# Editing a nanobody against a Streptomyces STAS domain protein

The starting design is a 118-residue nanobody that sits against a largely helical face of a STAS domain-containing protein from Streptomyces.

Target sequence: MNISTFVVGYTAAIFPHGDIDHEALPALRAASDALPPDVRTVTWAMDQVPFMDTTALHLLHEQRTAARHRGRTLFVRGLRPQHHRLLTVAASVSPTMDFLALNRCR

Starting nanobody: EVQLVESGGGVVQPGGSLRLSCAASGFTFGNYLMAWYRQAAGIERELIASIDRYGWTIYVDSVKGRFTISRDNSENTMYLQMNSLRAEDTGLYYCARFGLRDDENDYWGQGTLVTVSS

The predicted pose of the binder on its target:
Amino acid sequence: MNISTFVVGYTAAIFPHGDIDHEALPALRAASDALPPDVRTVTWAMDQVPFMDTTALHLLHEQRTAARHRGRTLFVRGLRPQHHRLLTVAASVSPTMDFLALNRCR
Amino acid sequence: EVQLVESGGGVVQPGGSLRLSCAASGFTFGNYLMAWYRQAAGIERELIASIDRYGWTIYVDSVKGRFTISRDNSENTMYLQMNSLRAEDTGLYYCARFGLRDDENDYWGQGTLVTVSS
Repeated sequence: MNISTFVVGYTAAIFPHGDIDHEALPALRAASDALPPDVRTVTWAMDQVPFMDTTALHLLHEQRTAARHRGRTLFVRGLRPQHHRLLTVAASVSPTMDFLALNRCR
Repeated sequence: EVQLVESGGGVVQPGGSLRLSCAASGFTFGNYLMAWYRQAAGIERELIASIDRYGWTIYVDSVKGRFTISRDNSENTMYLQMNSLRAEDTGLYYCARFGLRDDENDYWGQGTLVTVSS
């Protein structure tokens, strides 16, 4: 999986390229772990992710938890229709699985 | 043809236990997100538990700690162990298979009835 990361000031954006599945998870974690400690806002831009399975739920759950511990705000943007369907199913189970709340329209 | 057949429903007293089974056929069972739904009289069908192809489980708060979803991919079977049953758990329980890709359909079984009464 190819991942582009941009940091400007206290803001970071992570751009995965390709499907988010179990094999992608270590690289996605590593991209987050490599962010400078002074970053206060992290956006996951999903524009170049054609498909995600339930691995995306694992990722978003752990990244939200890590962001809270580090005093960071977490956003997601560029969600495709397939991503919305998956996240909607998760949100229907529990408020703690409502990752659509992270969605940043612009 | 995709088929989902639930079994194990019945009548039980409050505090009792039941184990539901969902026998699946017509698809590669181990590849799919599976779930249990519950429908009480006069209420829309609600998702109560799900299990993905990797074994990760999600529960609604009302059943956490009491219900356990599991799967046996070698037997093409999903289970719901229901403990500490309450009157509010009475309803028709459905097995479901989700399609995550745009060209995949969702499927439901016929349901199995669980009655919790004193």

Every structure here is predicted, and every binding outcome is inferred from those structures rather than measured. Numbering is sequential along each chain, not by an antibody scheme.

In the binder's CDR2, D52 and Y54 hydrogen-bond to target T54 and D53, while W56 and I58 together cover target L57, H58, V93 and M97. Binder L33 in CDR1 also meets T54, and framework residues L47 and V60 lean on V93. CDR3 lies across target F51, R85 and L86. Each step edits the current lead, the best design so far.

## Step 1: Y32->W/W56->F/E104->D

This variant is expected to be a weaker binder than the start. Binder Y32 and E104 have no steady target contact, whereas W56 rests on target L57, H58 and M97. Phenylalanine may cover that patch less fully, but the variant cannot be placed reliably and no edit is isolated.

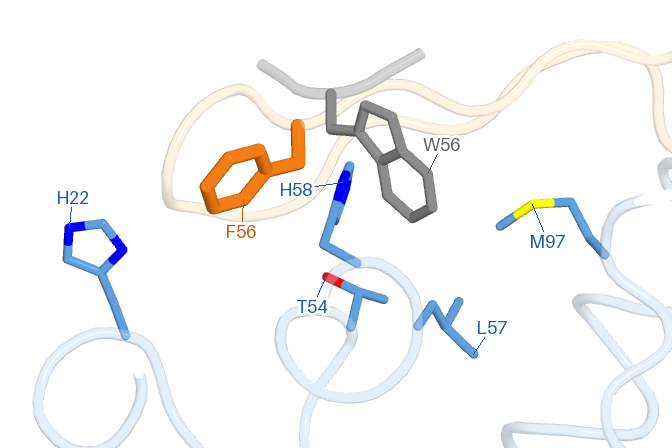
W56->F beside target H22, T54, L57, H58 and M97, with the old side chain gray, the new one orange and target residues blue. Each close-up shows one of several predicted models, with close polar atoms joined by dashes; the description keeps to bonds found in a majority of the models.

## Step 2: D52->Q

Predicted affinity falls sharply. Binder D52 lies against target T54 and hydrogen-bonds to it, and with glutamine no dependable binding mode emerges. Glutamine can also form hydrogen bonds, so aspartate's shorter reach or its charge probably matters.

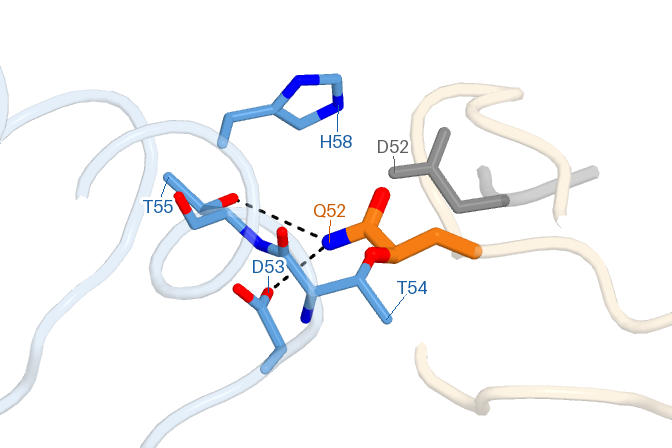
D52->Q near target D53, T54, T55 and H58.

## Step 3: Y54->N/W56->L/R101->F

The trio comes out far behind in the prediction. In the current lead, Y54 touches target H22 and bonds to D53, while binder R101 lies on target F51. Removing both the Y54 and W56 rings plausibly costs contact surface, although the new arrangement is uncertain.

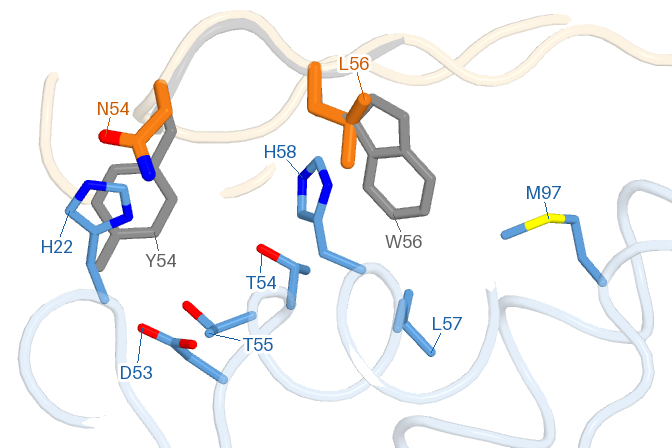
W56->L/Y54->N, overlaid on the lead's pose, with target H22, D53, L57, H58 and M97.

## Step 4: D52->L/G99->D/R101->S

These edits are predicted to be strongly deleterious. Leucine cannot reproduce the side-chain hydrogen bond to target T54, and serine offers target F51 less surface than arginine. Binder G99 bonds to target R85 through its backbone, so an acid there might look attractive, yet the combination finds no convincing fit.

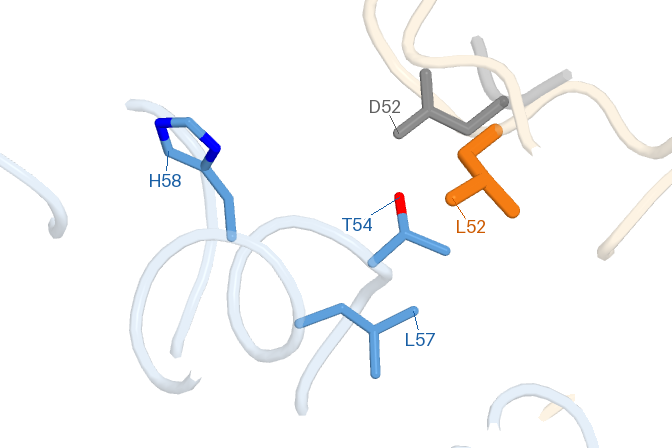
D52->L beside target T54, L57 and H58.

## Step 5: Y54->N/G99->E/D106->Y

By the score, this design is far inferior. Binder D106 forms a salt bridge with target R85, which tyrosine cannot do, and the other edits alter the residues bonded to target D53 and R85. The modelled complex is too uncertain to show whether E99 takes over the charge pairing.

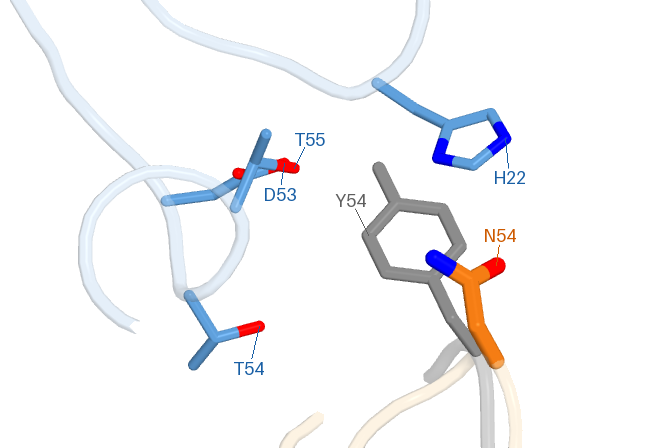
Y54->N, overlaid on the lead's pose, near target H22, D53, T54 and T55.

## Step 6: I58->W/L100->V/D106->W

A much weaker binder is expected. In the current lead, I58 fits against target V93 and M97, and L100 against target F51 and L86. Crowding at 58, shorter reach at 100 and loss of the salt bridge could each contribute, but the new contacts are unresolved.

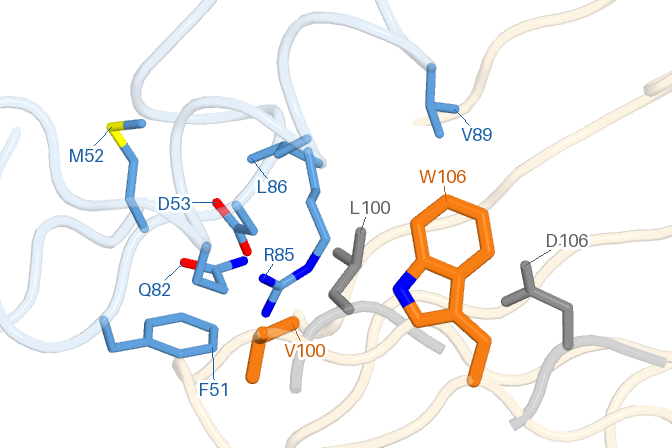
L100->V/D106->W among target F51, Q82, R85, L86 and V89.

## Step 7: W56->F/L100->N/R101->W

Predicted affinity drops steeply. The edits shrink the ring over target L57 and M97 and change both binder residues on target F51, leaving no reliable placement. Polar asparagine seems a poor match for leucine's oily surroundings, though it is not tested alone.

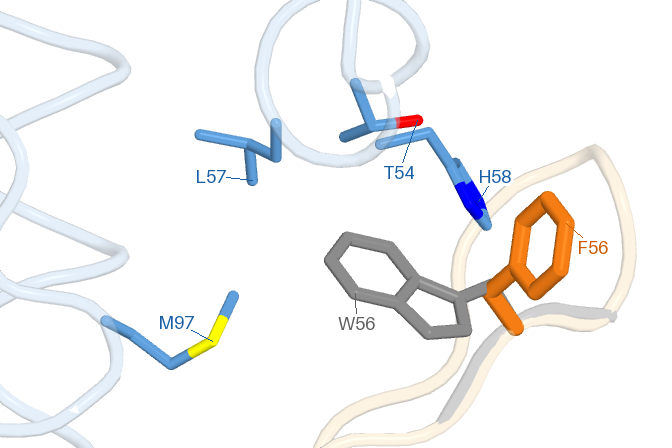
W56->F, overlaid on the lead's pose, with target T54, L57, H58 and M97.

## Step 8: D52->T/Y54->N/L100->Y

This set lands far behind the start in the prediction. Both binder side chains that bond to target D53 and T54 are replaced, and a bulkier ring succeeds the leucine beside target F51. With the variant's position in doubt, the contacts cannot apportion the loss.

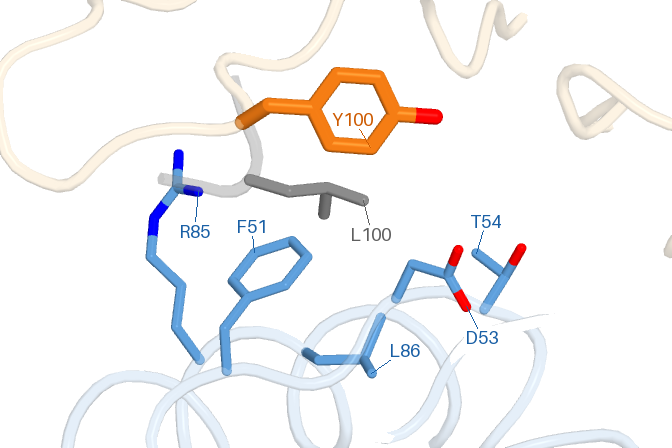
L100->Y, overlaid on the lead's pose, near target F51, D53, T54, R85 and L86.

## Step 9: L33->W/D102->E/N105->R

Predicted affinity rises sharply, and all three edits are carried forward into the current lead. Binder L33 touches only target T54, whereas W33 also reaches L57, L86 and V89. Binder E102 merely grazes target P81 and Q82, much as D102 grazes Q82, and position 105 has no steady contact before or after. The broad indole spanning hydrophobic side chains is the likeliest explanation, though this step does not isolate it.

In this lead, binder L100 rests on target F51 and D53, and its backbone bonds to target Q82.

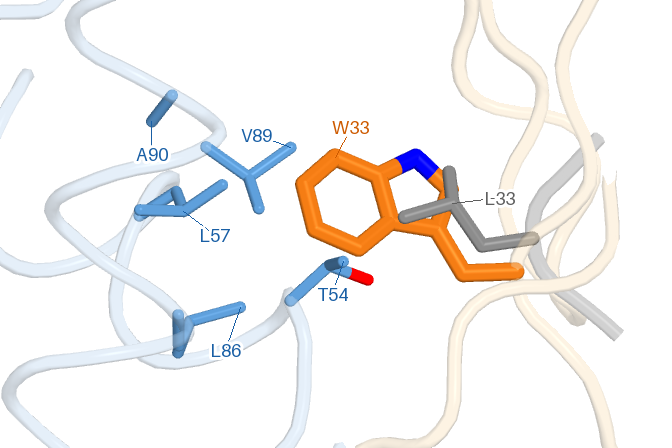
L33->W with target T54, L57, L86, V89 and A90.

## Step 10: I58->E/L100->F/R105->D

The variant is inferior to the current lead by the score. Binder F100 keeps target F51 and the Q82 bond while trading D53 for R85, L86 and V89, and binder Y54 gains a bond to the backbone of target H22. Position 105 still makes no steady contact. However, E58 puts a charge against nonpolar target V93 and M97, and the cost of shedding its water may outweigh the added contacts.

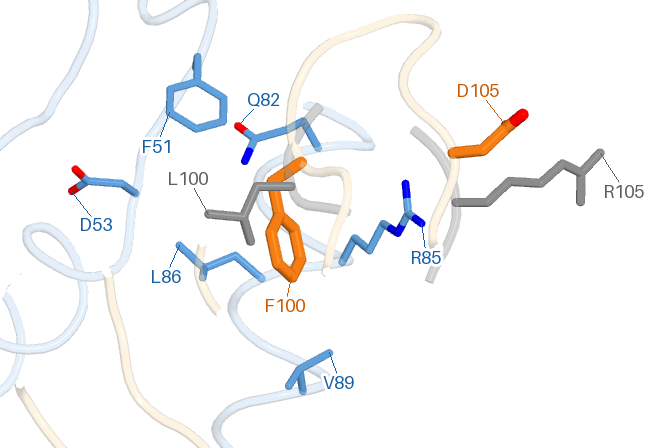
L100->F/R105->D, shown with target F51, D53, Q82, R85, L86 and V89.

## Step 11: Y59->F/F98->T/L100->F

Together these are predicted to be highly deleterious. Binder position 59 stays marginal near target V93, T98 still meets target V89, and F100 exchanges target D53 for L86 while keeping F51 and Q82. Such modest contact changes do not explain so large a loss.

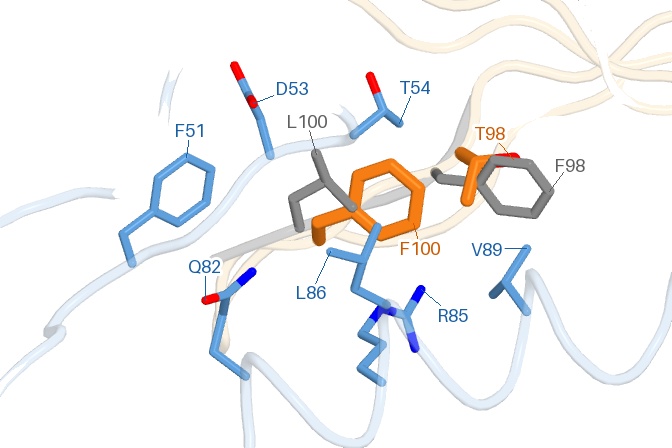
L100->F/F98->T near target F51, D53, Q82, L86 and V89.

## Step 12: W33->L/L100->W/E104->K

This design is expected to bind far more weakly. Returning to leucine presumably surrenders W33's reach to target L57, L86 and V89. Tryptophan may also crowd position 100, and lysine replaces an acid that skims positively charged target R85. No trustworthy complex emerges to separate these possibilities.

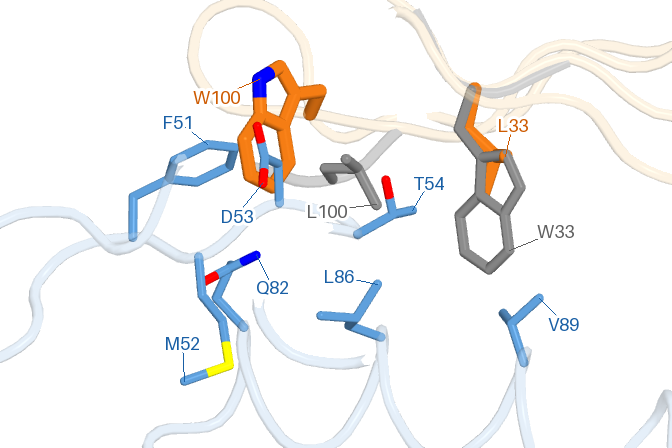
L100->W/W33->L, overlaid on the lead's pose, with target F51, D53, T54, Q82, L86 and V89.

## Step 13: W33->F/W56->F/E102->D

The prediction puts this combination far behind. Each swap looks conservative, and binder E102 is peripheral, yet the variant has no well-defined placement. Both tryptophans touch target L57, so shrinking them together may leave that area poorly covered.

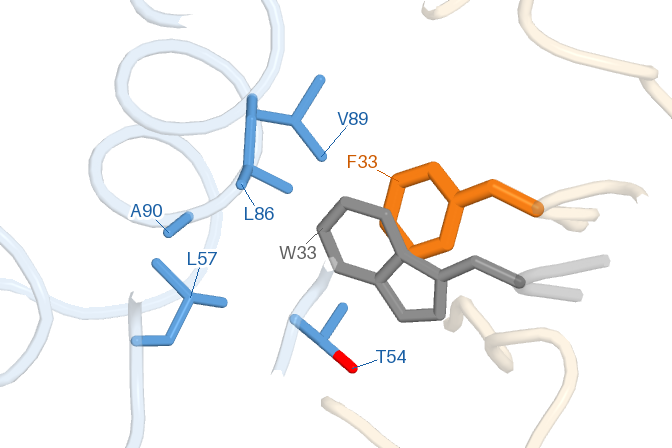
W33->F beside target T54, L57, L86, V89 and A90.

## Step 14: G99->I

This edit is predicted to be deleterious. The backbone of binder G99 hydrogen-bonds to target R85, whereas I99 only brushes it. Glycine may permit a loop shape that a branched residue resists.

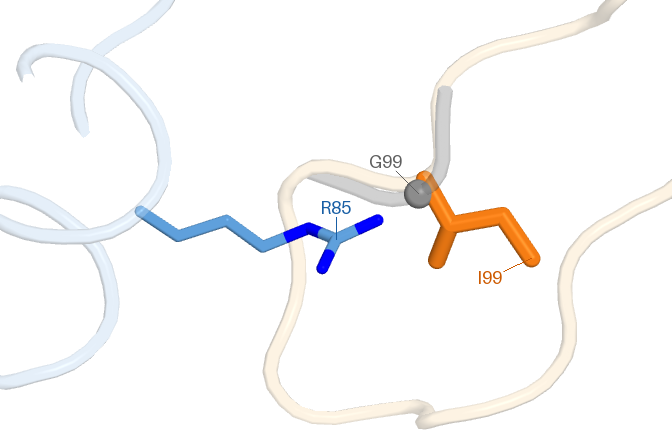
G99->I next to target R85.

## Step 15: W33->I

Predicted affinity falls a long way. Binder I33 keeps target T54 and V89 but loses L57 and L86, and the nanobody shifts. Binder Y54 loses its bond to target D53, and L47 leaves target V93. New contacts, from binder I58 to target A90 and S92 and from L100 to target L86, do not compensate. This single edit shows that W33 matters in the model, probably by anchoring the pose.

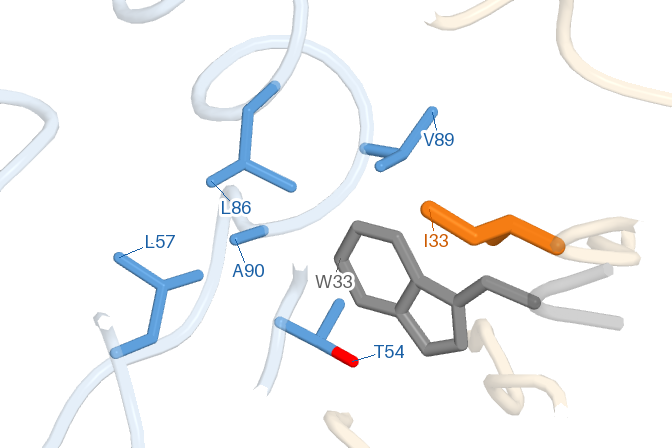
W33->I among target T54, L57, L86, V89 and A90.

## Step 16: F98->L

The variant comes out ahead in the prediction and becomes the current lead. Binder F98 presses on target V89, while L98 scarcely reaches it, and neighbouring G99 now only skims target R85. The contacts do not explain the gain, though leucine may be easier to accommodate near V89, which binder W33 also touches.

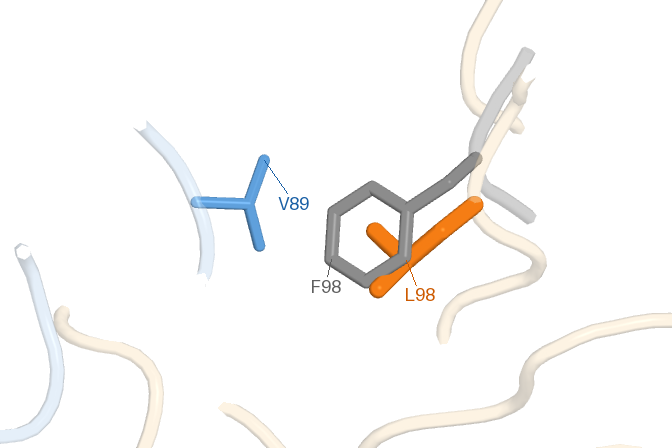
F98->L beside target V89.

## Step 17: W33->M/G99->Q/E102->N

By the score, the result is greatly inferior to the current lead. Binder G99 and E102 make only glancing contacts, so suspicion falls on replacing the rigid indole over target L57, L86 and V89 with flexible methionine. That remains an inference, since the edits come together and the variant's placement is unsure.

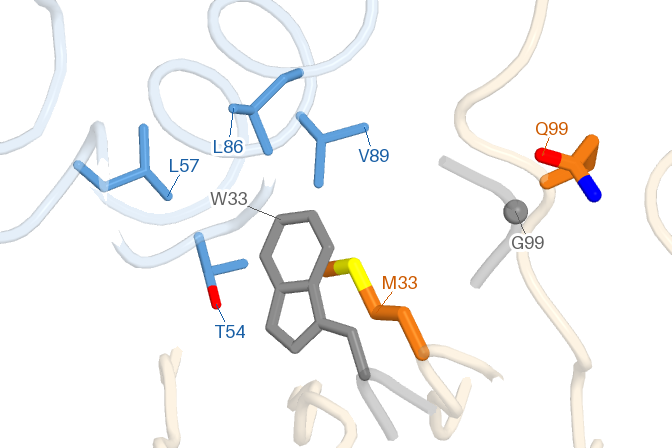
W33->M/G99->Q, shown with target T54, L57, L86 and V89.

## The final design: L33->W/F98->L/D102->E/N105->R

The best design overall comes from step 16. It is expected to be a much stronger binder than the start, and its interface is predicted with moderate confidence.

Final sequence: EVQLVESGGGVVQPGGSLRLSCAASGFTFGNYWMAWYRQAAGIERELIASIDRYGWTIYVDSVKGRFTISRDNSENTMYLQMNSLRAEDTGLYYCARLGLREDERDYWGQGTLVTVSS

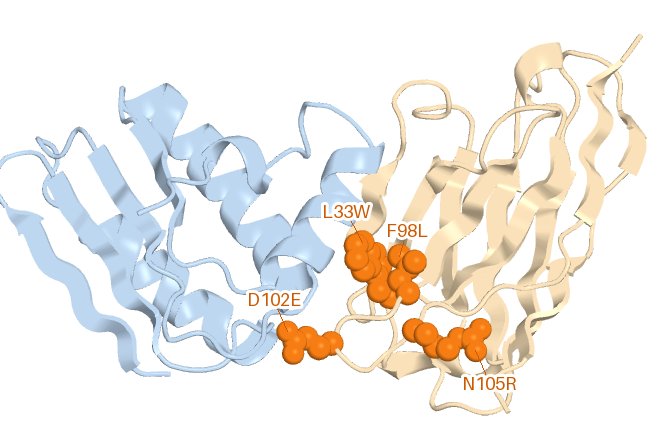
The whole final complex, with the target pale blue, the binder pale orange and side chains that differ from the start as orange spheres.

## What this target wants from a binder

The predictions favor a broad tryptophan at binder position 33, spanning target T54, L57, L86 and V89, and a short aspartate at 52, bonded to T54. Single edits support both choices, as well as glycine over isoleucine at 99 and leucine over phenylalanine at 98.

The remaining preferences rest on contacts and combined edits, so they are less certain. The favored binder keeps aromatic Y54 at target H22 and D53, W56 over target L57, H58 and M97, and aliphatic I58 and V60 on target V93. In CDR3, L100 and R101 cover target F51, and acidic D106 pairs with target R85.

The predictions argue against shrinking the interface tryptophans or replacing D52. More tentatively, they disfavor a charge at 58, an aromatic ring at 100 and loss of the acid at 106. They do not consistently reward extra contacts, so match each side chain's size and polarity to the patch it faces.